The target is a PilZ domain-containing protein from Exiguobacterium.

Target sequence: MKIKRNESFRYQFDQPVSGEFYLVKEGRRTPVGSMKIHNLSPSGMAIATPLKLPIDRSMSIVVEFSLLPGLEPLKLNGRILHEKWLDDQRLYGILLETMKEEQQQIIDMIKQFVKTTS

Starting nanobody, numbered sequentially rather than by an antibody scheme: QGQLVESGGGLVQPGGSLRLSCADAGSTSSTNLMAWYRQAPGKERELVARISFTGLTKYADFVKGRFTISRDNAKSTLYLQMNSLKPEDTAMYYCARFDYEPAGTTEYWGQGTRVTVSA

All structures here are computed, and every binding outcome is inferred from them rather than measured.

## Trial 1: T106W

T106 in the binder's CDR3 rests against target K2. With tryptophan there, predicted affinity decreases, and the starting design remains the current lead. The variant has no reliable pose, but the large indole may fit poorly where CDR3 runs alongside the target's N-terminal strand.

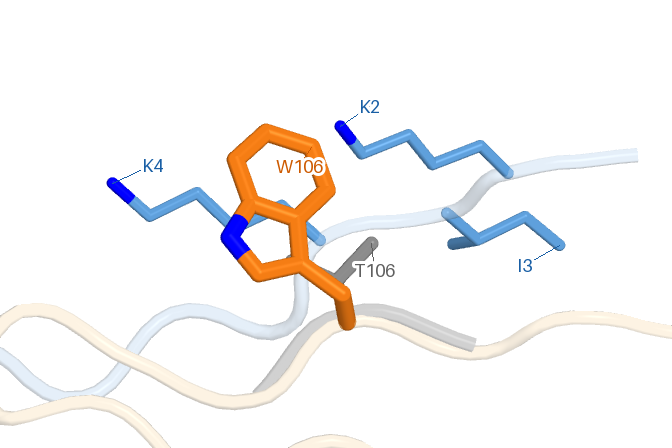
T106W near target K2, I3 and K4, with the old side chain in gray, the new one in orange and target residues in blue. Here and below, any dashes link polar atoms that lie close in one sampled model; the discussion ignores those that don't recur across predictions.

## Trial 2: E107Y

Binder E107 pairs its backbone with target I3, packs against I3 and R5, and forms a salt bridge with R5. Tyrosine is predicted to impair binding. Its contacts are uncertain, though losing the negative charge that complements the arginine is a plausible cause.

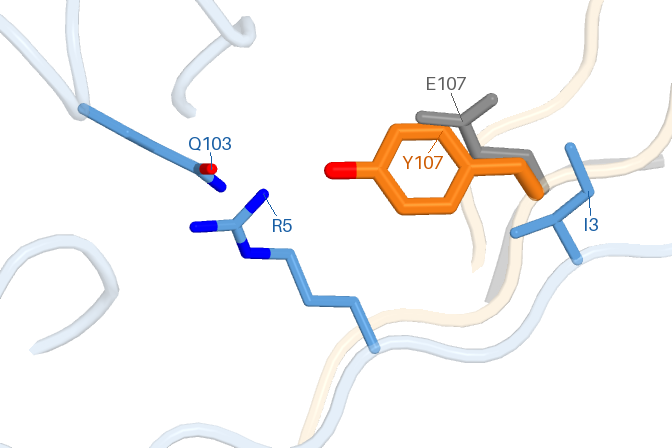
E107Y with target I3, R5 and Q103.

## Trial 3: T54N+T105D

T54 in CDR2 hydrogen-bonds to target S60 and touches S58, M59 and R79, while T105 in CDR3 pairs its backbone with target R5. Predicted binding is reduced. The complex cannot be modelled with confidence, and either substitution could be responsible. Both remove a β-branched side chain, a shape that suits compact packing and extended strands.

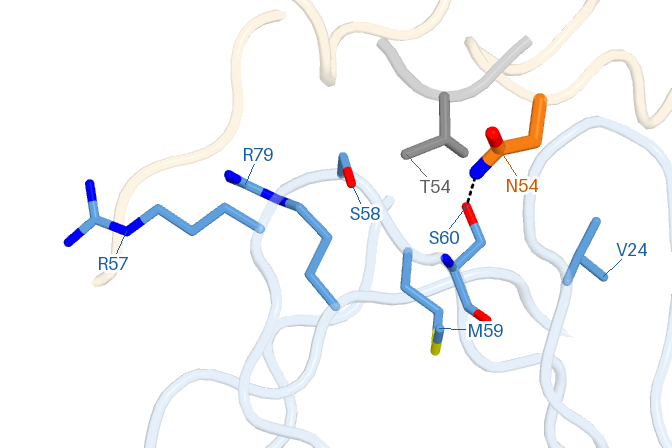
T54N with nearby target residues, including S58, M59, S60 and R79.

## Trial 4: L56S+G104N

L56 in CDR2 lies across target V24, S60 and N77, and G104 in CDR3 only grazes target R5, N6 and E7. Predicted affinity decreases sharply, and no dependable pose emerges. Serine may leave the leucine's patch uncovered, or asparagine may disturb a loop shape that needs glycine.

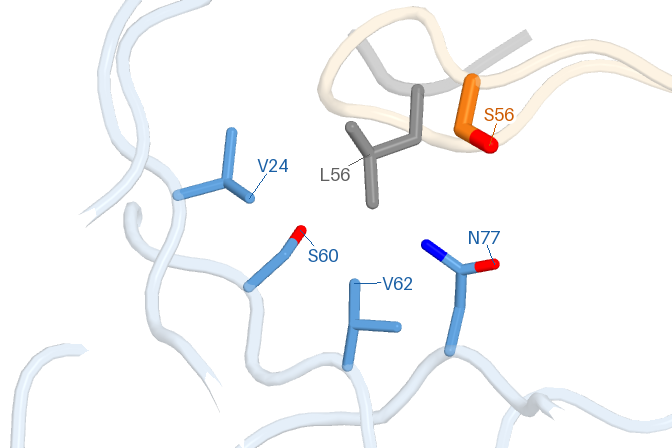
L56S with target V24, S60, V62 and N77.

## Trial 5: T31I

T31 in CDR1 contacts target L95. Isoleucine is predicted to improve binding, and this variant becomes the current lead. I31 reaches both R79 and L95 on the target. Elsewhere, binder L33 gains contact with target E97, and binder T54 loses contact with target M59. Isoleucine keeps the β-branch while adding nonpolar surface, which probably suits the leucine and the aliphatic stem of the arginine.

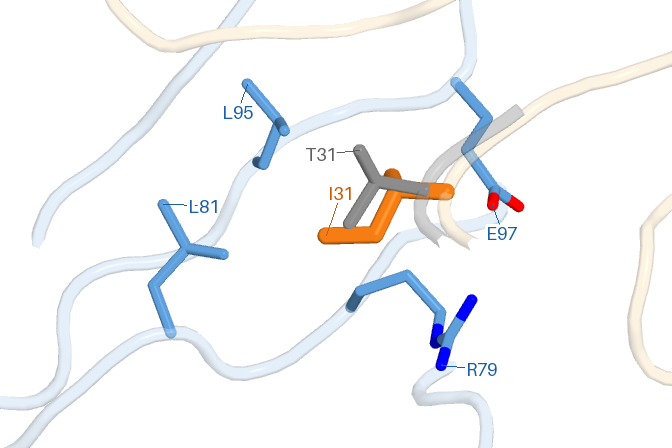
T31I with target R79, L81, L95 and E97.

## Trial 6: T54Y+E101W+Y108Q

In the current lead, T54 touches target S58 and hydrogen-bonds to S60. In CDR3, E101 brushes target L95 and Y108 leans on target K2. The modelled interface deteriorates markedly, leaving the binder's placement uncertain. Crowding at position 54 is one possible cause, but the added tryptophan or the lost ring at 108 could also contribute.

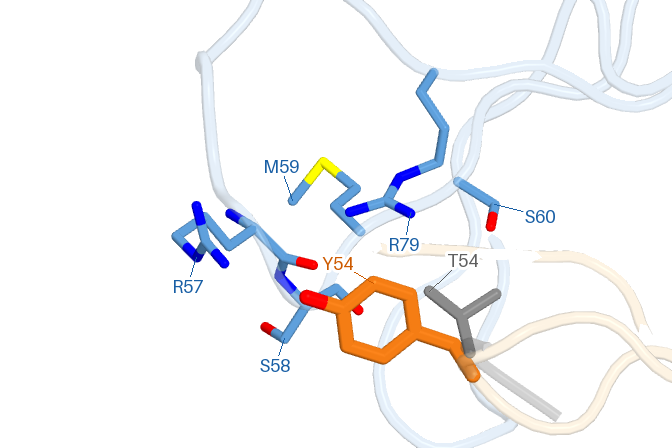
T54Y, with the variant laid onto the earlier design's pose, near target S58, S60 and R79.

## Trial 7: S30Y+E107W

S30 in CDR1 hydrogen-bonds to target R57 and, through its backbone, to R79. Binder E107 holds target I3 and R5. Together the substitutions are predicted to impair binding.

Y30 keeps the backbone bond and lies against target R57, but W107 loses both the strand pairing and the salt bridge. Binder I31, Y100 and A103 also lose interactions with target L95, T98 and E7, respectively. As in trial 2, removing the glutamate looks costly, although Y30 may share the blame.

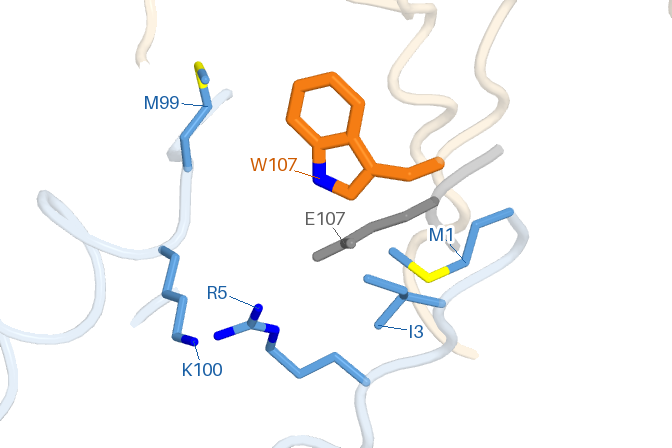
E107W with target residues including M1, I3 and R5.

## Trial 8: T54V

This substitution swaps a hydroxyl for a methyl at binder T54, which touches target S58 and hydrogen-bonds to S60. Predicted affinity decreases. Valine makes only glancing contact with target S58, M59 and S60. Because the two side chains are nearly the same shape, the missing hydrogen bond is the likely reason.

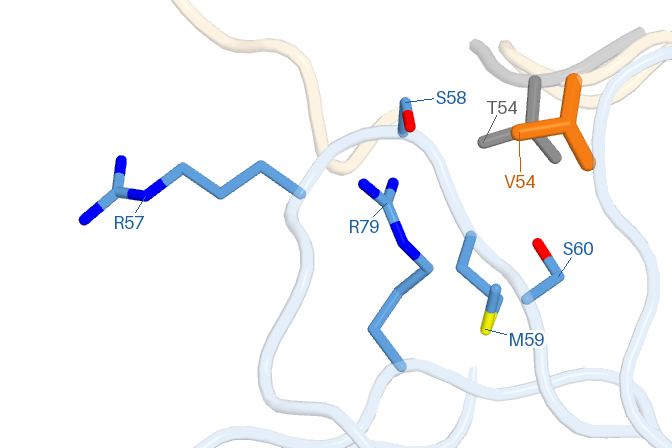
V54 in place of T54 (T54V), beside target S58, M59 and S60.

## Trial 9: L33Y+Y100V

L33 in CDR1 contacts target E97 and M99. Y100 in CDR3 covers target L95, E97 and T98 and hydrogen-bonds to the T98 backbone. Predicted binding is greatly reduced, with no trustworthy pose to inspect. Valine has neither the reach nor the hydroxyl of Y100, and a ring at 33 may crowd the same patch. The two effects cannot be separated here.

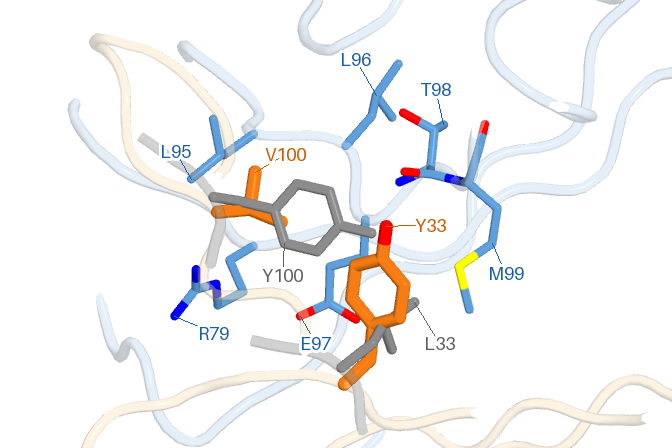
L33Y+Y100V with target L95, E97, T98 and M99.

## Trial 10: I31D

Binder I31 sits against target R79 and L95. With aspartate, the modelled interface deteriorates. D31 forms a salt bridge with target R79 but gives up L95, and binder L33 loses its contact with target E97. The ion pair apparently does not repay the lost nonpolar packing and the cost of stripping water from a carboxylate.

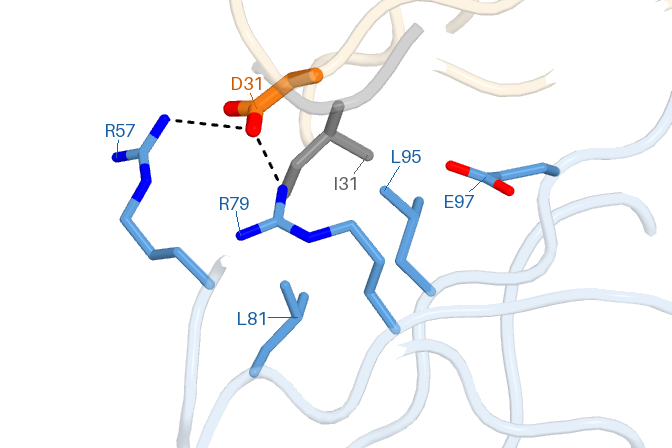
I31D with target R57, R79, L95 and E97.

## Trial 11: N32H

N32 in CDR1 makes only marginal contact with target E97. Histidine is predicted to impair binding severely, and the variant cannot be placed reliably. Direct contacts do not explain this result. The asparagine may help shape the loop that carries I31 and L33.

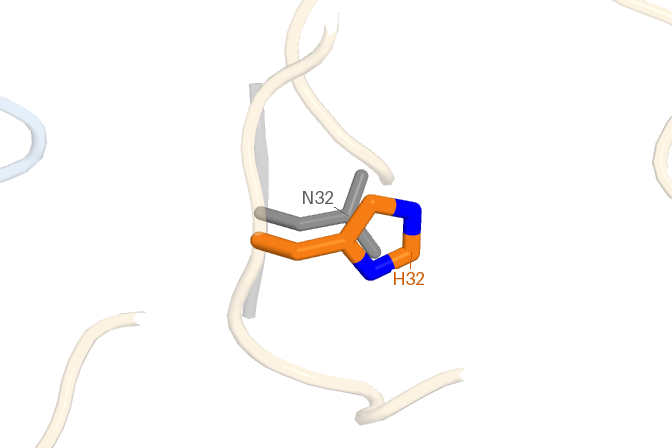
N32H, with no target residue close enough to be drawn.

## Trial 12: S30Y+I31D+T54Q

Binder S30 bonds to target R57 and R79, I31 contacts target R79 and L95, and T54 engages target S58 and S60. Predicted affinity decreases steeply.

Y30 finds no stable partner, D31 forms salt bridges with target R57 and R79 but leaves L95, and Q54 still hydrogen-bonds to target S60. New contacts appear elsewhere, including a salt bridge from binder K58 to target E102, while binder L33 and A103 lose their links to target E97 and E7. The added polar contacts seem a poor exchange for the original fit, consistent with I31D alone.

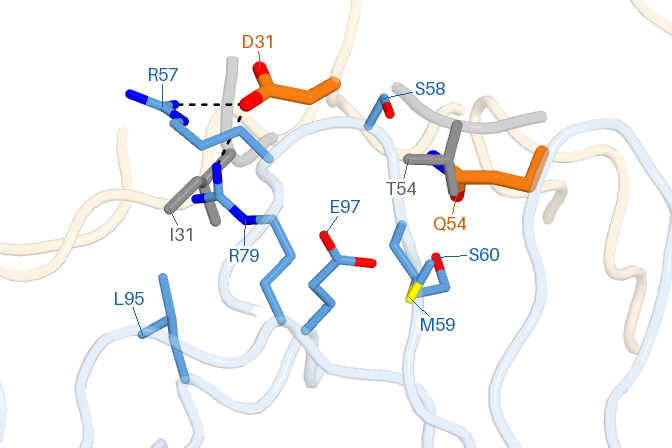
I31D+T54Q with target R57, S60, R79 and L95.

## Trial 13: I31V+F53R+Y100Q

Binder I31 and Y100 both touch target L95, with I31 also reaching target R79 and Y100 reaching target E97 and T98. F53 in CDR2 just skims target R79. Predicted binding is much reduced, and the new contacts are unresolved. The substitutions at 31 and 100 may thin the packing around the target's L95, while R53 may be repelled by its R79.

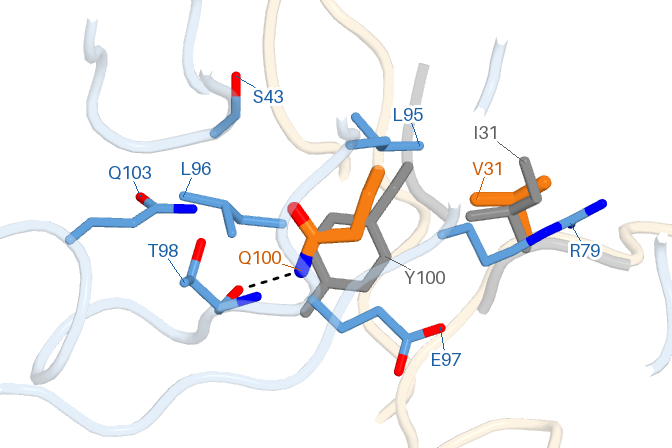
I31V+Y100Q with target R79, L95, E97 and T98.

## Trial 14: T54F

Phenylalanine replaces binder T54, the partner of target S58 and S60. The modelled interface deteriorates severely, and no convincing pose remains. The penalty exceeds that of valine, suggesting that a bulky ring adds crowding to the loss of the hydrogen bond.

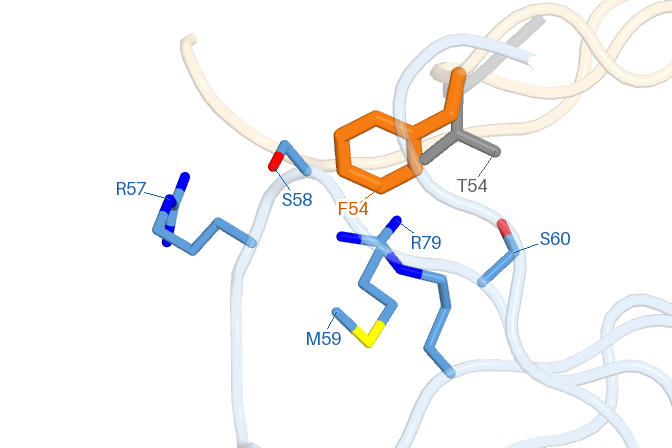
T54F, with the variant laid onto the earlier design's pose, near target S58, M59 and S60.

## Trial 15: K58R+E101S+A103G

K58 in CDR2 lightly touches target E102, as E101 in CDR3 does target L95. Binder A103 shares a backbone hydrogen bond with target E7. Predicted affinity increases, and all three substitutions pass into the current lead.

R58 forms a salt bridge with target E102 and a hydrogen bond to the backbone of target K75. S101 remains peripheral, and G103 loses the backbone bond. Arginine's broad guanidinium group offers the most visible explanation, although no variant tests it alone.

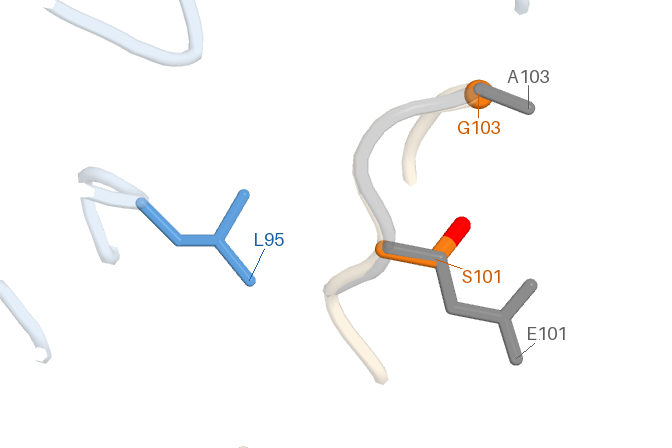
E101S+A103G with target L95.

## Trial 16: G103A

Binder G103, in loose contact with target R5, N6 and E7, reverts to alanine. Predicted binding is essentially unchanged, so the current lead keeps glycine. The backbone bond to target E7 returns, while binder E107 loses its packing against target R5. These changes may offset each other, or both may matter little.

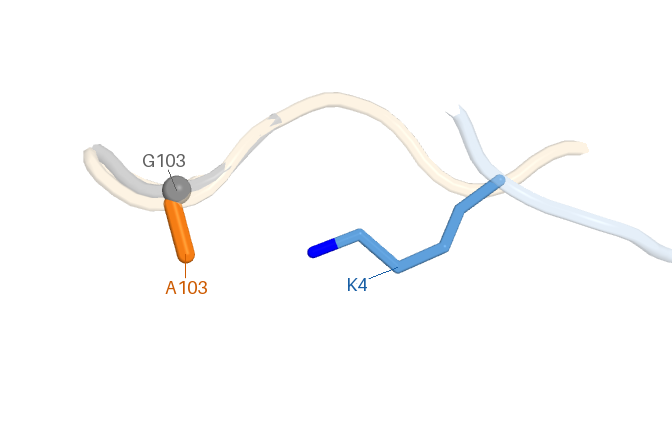
G103A with target K4.

## Trial 17: S30D+G103A

In the current lead, S30 bonds to target R79 through its backbone, and G103 sits loosely by target R5, N6 and E7. Predicted binding is improved, and the pair is carried forward.

D30 keeps the backbone bond and adds a salt bridge with target R57. A103 again pairs with target E7, and binder T105 gains a hydrogen bond to target Q103. Since G103A alone makes little difference, the gain probably comes from placing a carboxylate beside the target's arginines, perhaps helped by the alanine.

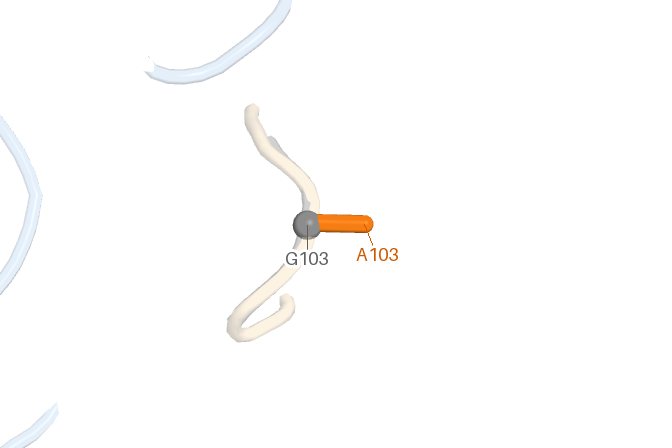
G103A, with no target residue near enough to be shown.

## What the predictions favor

The best design overall is the starting nanobody with S30D+T31I+K58R+E101S. Its predicted binding is greatly improved over the start, and its interface is modelled with confidence.

Final sequence: QGQLVESGGGLVQPGGSLRLSCADAGSTSDINLMAWYRQAPGKERELVARISFTGLTRYADFVKGRFTISRDNAKSTLYLQMNSLKPEDTAMYYCARFDYSPAGTTEYWGQGTRVTVSA

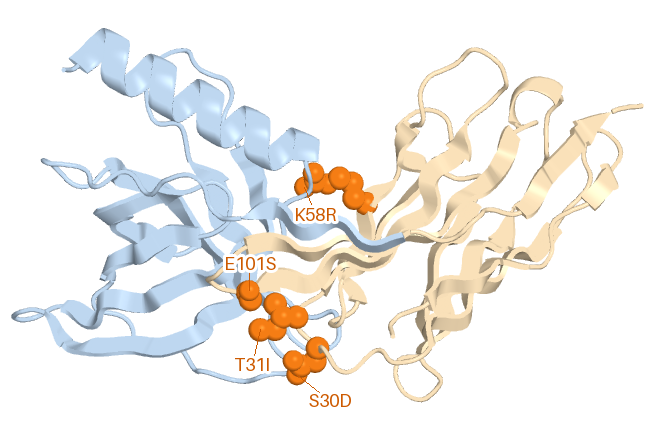
The whole final complex, with the target in pale blue, the binder in pale orange and side chains that differ from the start as orange spheres.

The predictions favor a binder that lies along the target's N-terminal strand, with the backbones of A103, T105, E107 and W109 bonded to target E7, R5, I3 and M1, respectively. Glutamate at 107 also complements target R5, while binder T106 and Y108 rest against target K2.

Nonpolar and aromatic side chains carry most of the remaining packing. Isoleucine is preferred to threonine or aspartate at 31, where it joins Y100 over target L95. Binder L33, L47 and F98 gather around target M99, and binder L56 covers target V24. The favored polar groups each have a specific partner: aspartate at 30 for target R57, arginines at 50 and 58 for target E102, and a compact threonine at 54 for target S60.

The predictions argue against aromatic side chains at binder positions 54, 106 and 107, removing the hydroxyl at 54, histidine at 32, and trading the packing at 31 for a salt bridge. They also favor keeping L33, L56 and Y100, though that evidence comes only from combined substitutions.